The target is a cytoplasmic protein from unclassified Elusimicrobiota.

Target sequence: MNKKLLFMIFTDEACKQNHAFMYALECHKKGNKVRIILEGPAAACLNRLPEDGKFSGLFKLAKKNGLIEGVCKTAAGGCSTNKKARNVARMTEAEGLELISDLNGHAGIGRFIKNGYQVLVF

Starting nanobody, numbered sequentially along the chain: QVQLVESGGGLVQAGGSLRLSCAASGRTFSINTVGWFRQAPGKEREFVAAILLEFDITYYADSVKGRFTISRDNAKNTVYLQMNSLKPEDTAVYYCAAEVNFGSSFTKPEEYDYWGQGTQVTVSS

Every structure here, and the effect of every swap, is a computed prediction rather than a measurement.

## Round 1: S105T

With S105T in place, predicted binding is about the same as for the starting design, our first reference. In the binder's CDR3, serine only grazes the target's K54, while threonine forms a backbone hydrogen bond with it. That bond brings no clear benefit, so S105 stays.

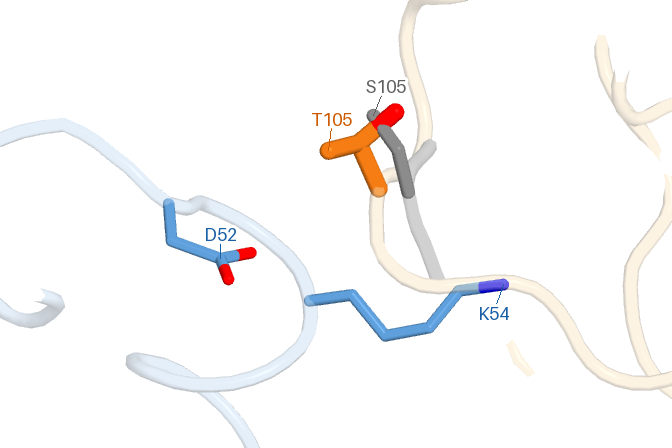
S105T beside target D52 and K54, with the old side chain gray, the new one orange and target residues blue. Only one of the repeated predictions is pictured each time, with dashes for its possible hydrogen bonds; only those that persist from model to model count as bonds in the text.

## Round 2: E99R, G103S and S105R

The prediction for E99R, G103S and S105R together: sharply affinity-reducing. The binder can no longer be placed reliably, and the reference stands. Before these CDR3 swaps, E99 forms a salt bridge with target K54, G103 makes a backbone hydrogen bond to it, and S105 lies nearby. Two arginines may repel that lysine, though no single swap can be blamed.

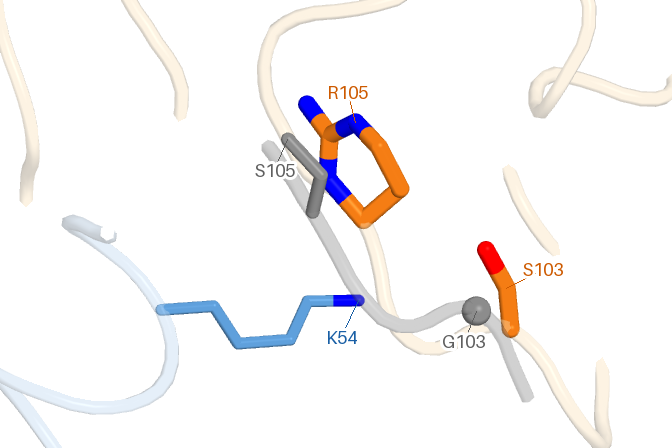
S105R and G103S near target K54, with the variant laid onto the reference pose.

## Round 3: Y59D

With Y59D in place, the binder is predicted to outperform the reference. This CDR2 position rests against target G53 as either tyrosine or aspartate, so the contacts don't explain the gain. D59 joins the reference.

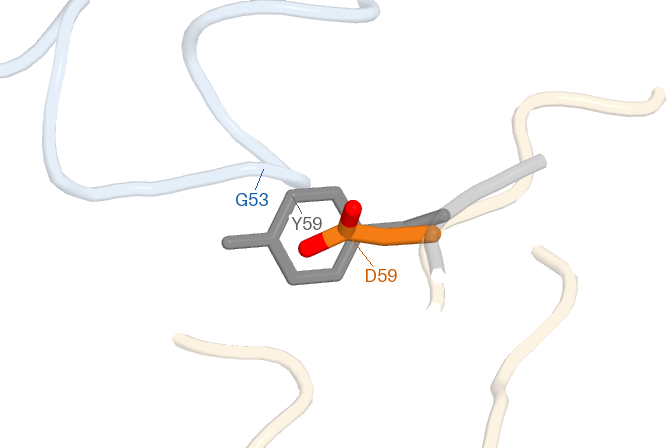
Y59D next to target G53.

## Round 4: G103I

Predicted affinity after G103I: reduced. Glycine makes backbone hydrogen bonds to target N18 and K54, whereas isoleucine only brushes them, and the binder's F102 loses its N18 contact too. Isoleucine branches right next to the backbone, which may restrict the loop's shape. The swap is dropped.

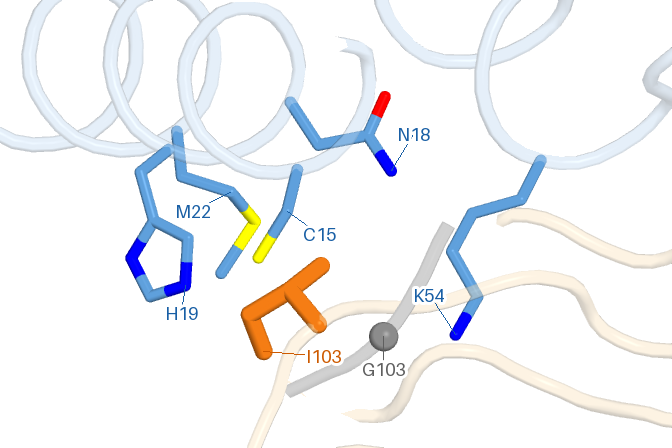
G103I among target C15, N18, H19, M22 and K54.

## Round 5: T33L

Let's talk about T33L. It is predicted to hurt binding badly. T33, in CDR1, makes only glancing contact with target K54, yet leucine leaves the binder without a dependable binding mode. A larger, greasy side chain may fit poorly beside that charged lysine, and T33 stays.

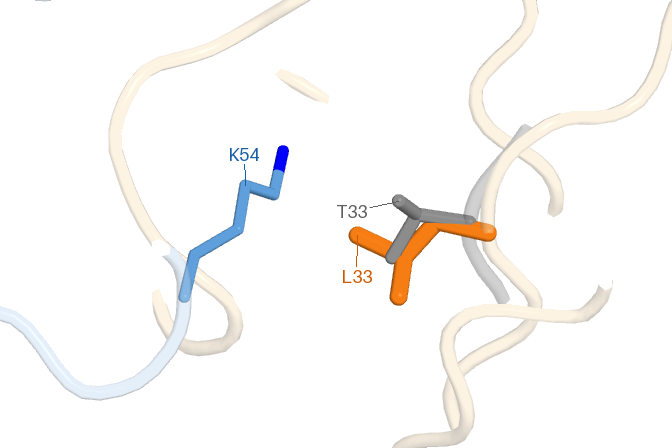
T33L beside target K54.

## Round 6: F106S

The F106S variant is expected to associate far less readily than the reference. The CDR3 phenylalanine lies against target G53 and K54, and with serine no convincing complex emerges. The broad ring probably provides packing that a small polar group cannot, so F106 is kept.

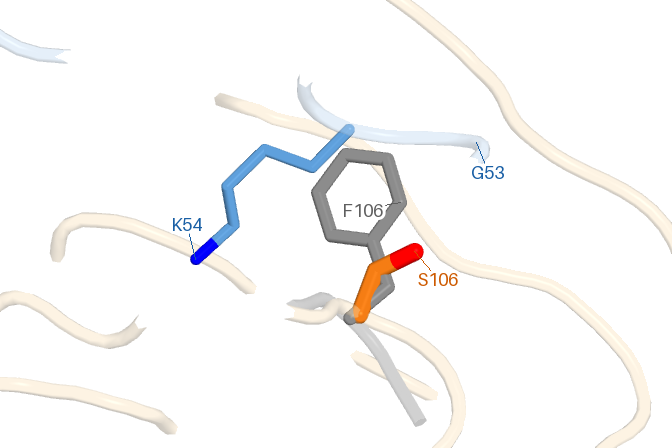
F106S with target G53 and K54.

## Round 7: G103H

With G103H in place, modelled binding is about as strong as the reference's. Histidine keeps the backbone hydrogen bond to target K54 and loses the one to N18, while binder S105 gains one to K54. These changes may offset each other, and the reference keeps glycine.

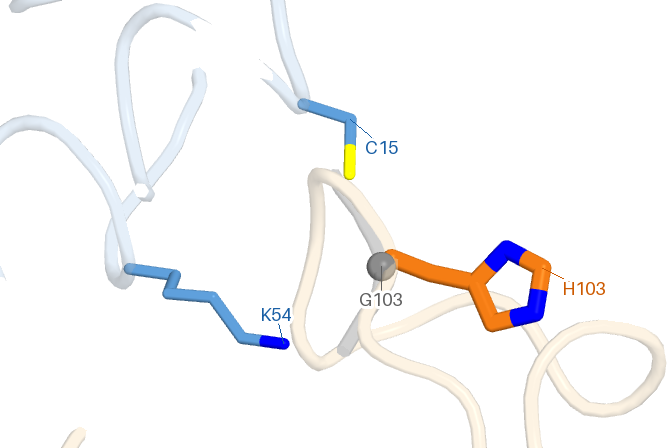
G103H near target C15 and K54.

## Round 8: F102I

The computed verdict on F102I: affinity-enhancing. Phenylalanine at this CDR3 position touches target N18, H19, M22 and K54. Isoleucine keeps just H19 and M22, and binder L52 now reaches M22 as well. A more compact hydrophobic side chain may let the loops settle better. I102 is carried forward with D59.

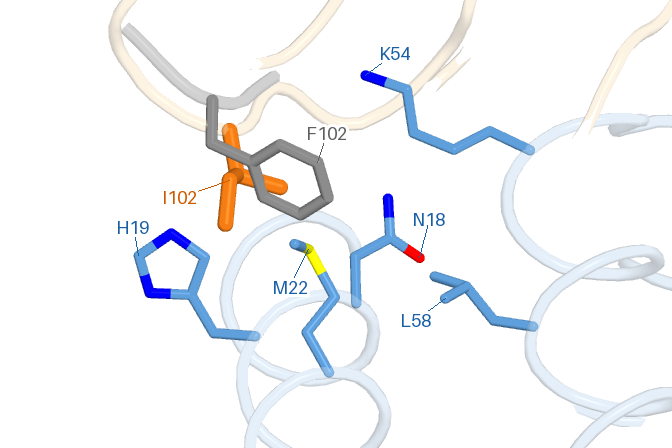
F102I among target N18, H19, M22, K54 and L58.

## Round 9: I102F, S104D and P109L

With I102F, S104D and P109L in CDR3, the binder is predicted to underperform the reference. F102 still meets target H19 and M22, but binder L52 loses M22. D104 keeps serine's backbone hydrogen bond to target N18, loses the one to R48, and settles against C15, bonding to its backbone. Position 109 has no lasting target contact either way. Undoing round 8 plausibly explains some of the loss, and none of the swaps is kept.

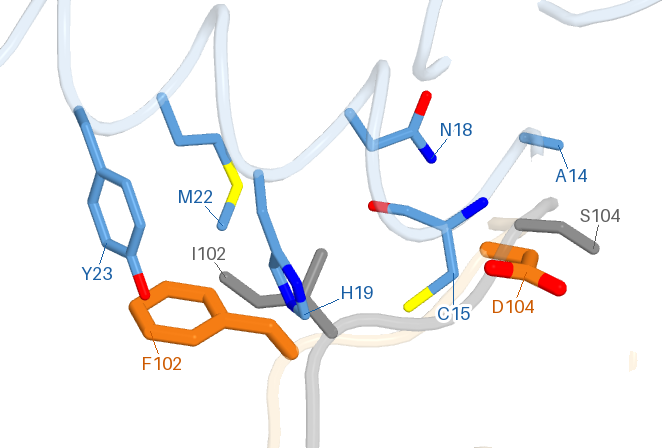
S104D and I102F near target C15, N18, H19 and M22.

## Round 10: F55W, I102R and S104R

Expected affinity after F55W, I102R and S104R: greatly reduced. In CDR2, W55 covers target M22, L25, L58 and L61, just as phenylalanine does. R102 gives up isoleucine's packing against target H19 and M22 and merely skims C15 and H19. R104 meets target C15 and keeps the N18 bond but loses R48. Lost hydrophobic packing at 102 is a plausible cause, though it isn't isolated. The reference is unchanged.

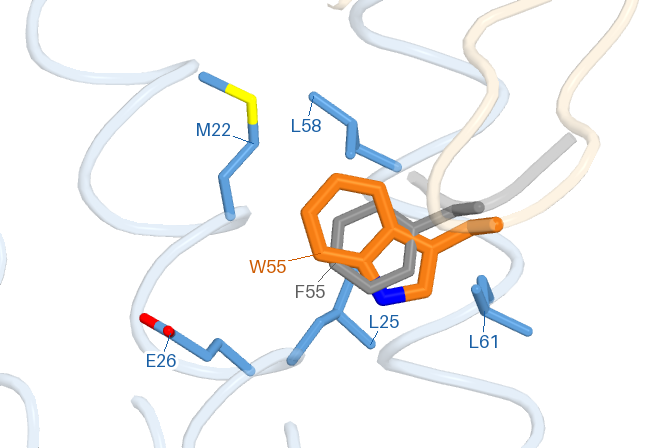
F55W among target M22, L25, E26, L58 and L61.

## Round 11: L52I, T58I and G103K

Let's talk about L52I, T58I and G103K. Together they help predicted binding. In CDR2, position 52 shifts from target M22 to K54 and L58, while position 58 has no persistent contact before or after. K103 preserves the backbone hydrogen bonds to target N18 and K54 and adds packing against C15.

Elsewhere, binder E54 gains a backbone hydrogen bond to target K29, and binder F55 loses target L58. The new packing may help, but the credit belongs to the set, and all three swaps enter the reference.

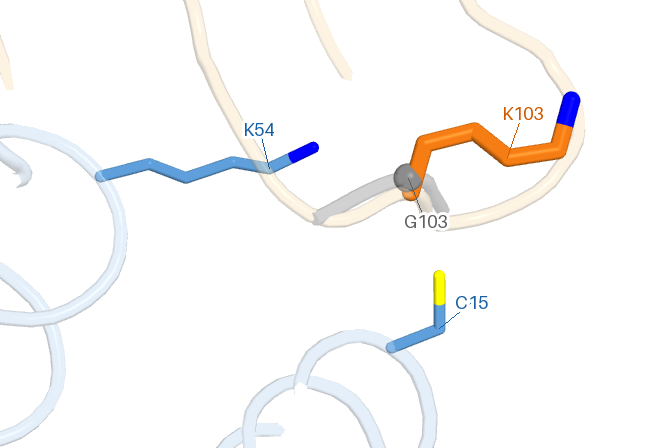
G103K with target C15 and K54.

## Round 12: I102W

The I102W variant is predicted to bind far less readily than the reference. Isoleucine sits against target N18, H19 and M22, whereas tryptophan meets M22 and K54. Binder K103 and S104 both lose their backbone bonds to target N18, suggesting that the bulky ring displaces the loop. Target L58 changes partners from binder I52 to F55, and binder T33 gains a hydrogen bond to target K54. These don't compensate, so I102 stays.

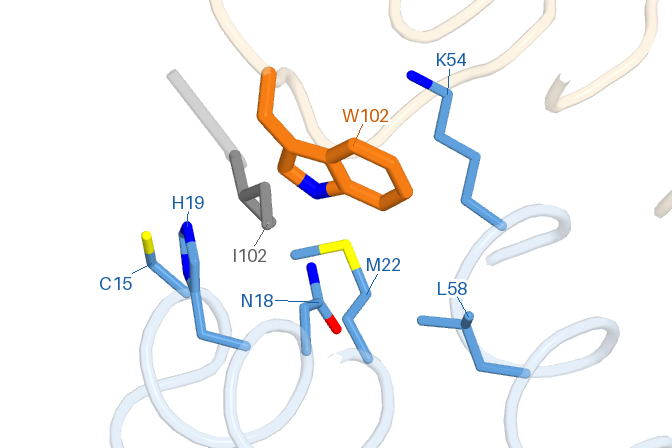
I102W among target N18, H19, M22 and K54.

## Round 13: T33D, F55Y and I102Y

With T33D, F55Y and I102Y in place, computed binding is much weaker than for the reference. D33 gains a salt bridge with target K54. Y55 hydrogen-bonds to the backbone of target M22 and trades E26 for L58. However, Y102 holds only target H19 and M22, losing N18, and the backbone bonds from binder K103 to target N18 and binder S104 to target R48 disappear. Another ring at 102 may be the problem, although the other swaps could contribute. All three are dropped.

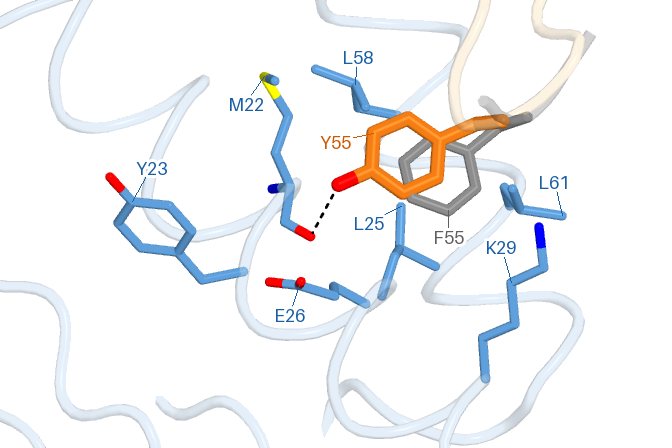
F55Y near target M22, L25, E26, L58 and L61.

## Round 14: I57F

The prediction for I57F: strongly affinity-reducing. This CDR2 isoleucine nestles against G57, L58 and L61 on a target helix. Phenylalanine keeps only G57, although binder F55 picks up target L58. A flat ring seems a poor match for this surface, and I57 remains.

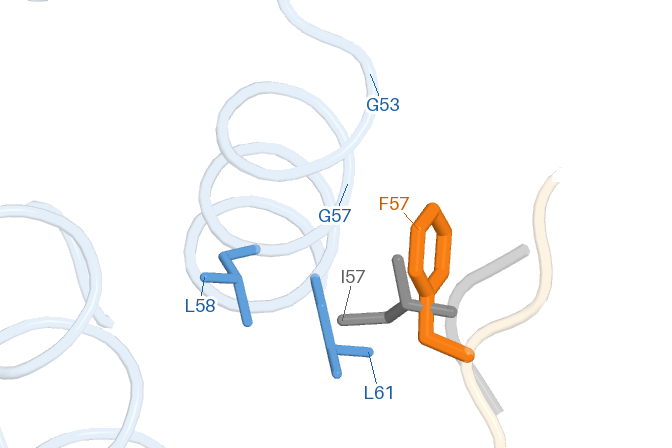
I57F beside target G53, G57, L58 and L61.

## Round 15: K103V

With K103V in place, the binder is expected to fall far short of the reference. Lysine touches target C15 and makes backbone bonds to N18 and K54, while the valine variant has no trustworthy placement. Valine branches next to the backbone like the isoleucine in round 4, so it may strain the loop similarly. K103 stays.

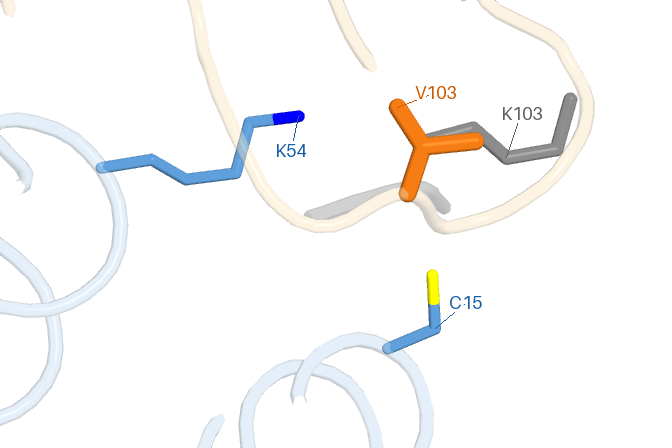
K103V near target C15 and K54.

## What this target wants

The best design comes from round 11 and carries L52I, T58I, Y59D, F102I and G103K. It is predicted to bind far better than the start, with moderate confidence in the modelled interface.

Final sequence: QVQLVESGGGLVQAGGSLRLSCAASGRTFSINTVGWFRQAPGKEREFVAAIILEFDIIDYADSVKGRFTISRDNAKNTVYLQMNSLKPEDTAVYYCAAEVNIKSSFTKPEEYDYWGQGTQVTVSS

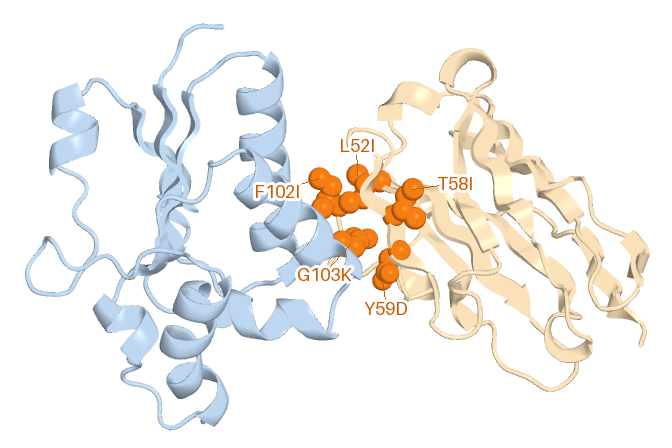
The final complex, with the target pale blue, the binder pale orange and side chains that differ from the start as orange spheres.

The predictions favor hydrophobic side chains sized to fit the target's helices. In CDR2, I52, F55 and I57 together cover target M22, L25, L58 and L61. Beside them, binder E54 pairs with target K29, and aspartate beats tyrosine at binder position 59 for reasons the contacts leave open.

In CDR3, they favor an acidic E99 facing target K54, an aromatic F106 against target G53 and K54, and a compact I102 against target N18, H19 and M22. Binder K103 and S104 complete the interface with backbone hydrogen bonds to target N18, K54 and R48.

The predictions argue against aromatic rings at binder positions 57 and 102, isoleucine or valine at 103, leucine at 33 and serine at 106. Arginines in CDR3 also look risky, though they appear only in combinations. Throughout, preserving the fit of the loops seems to matter more than adding a hydrogen bond or salt bridge.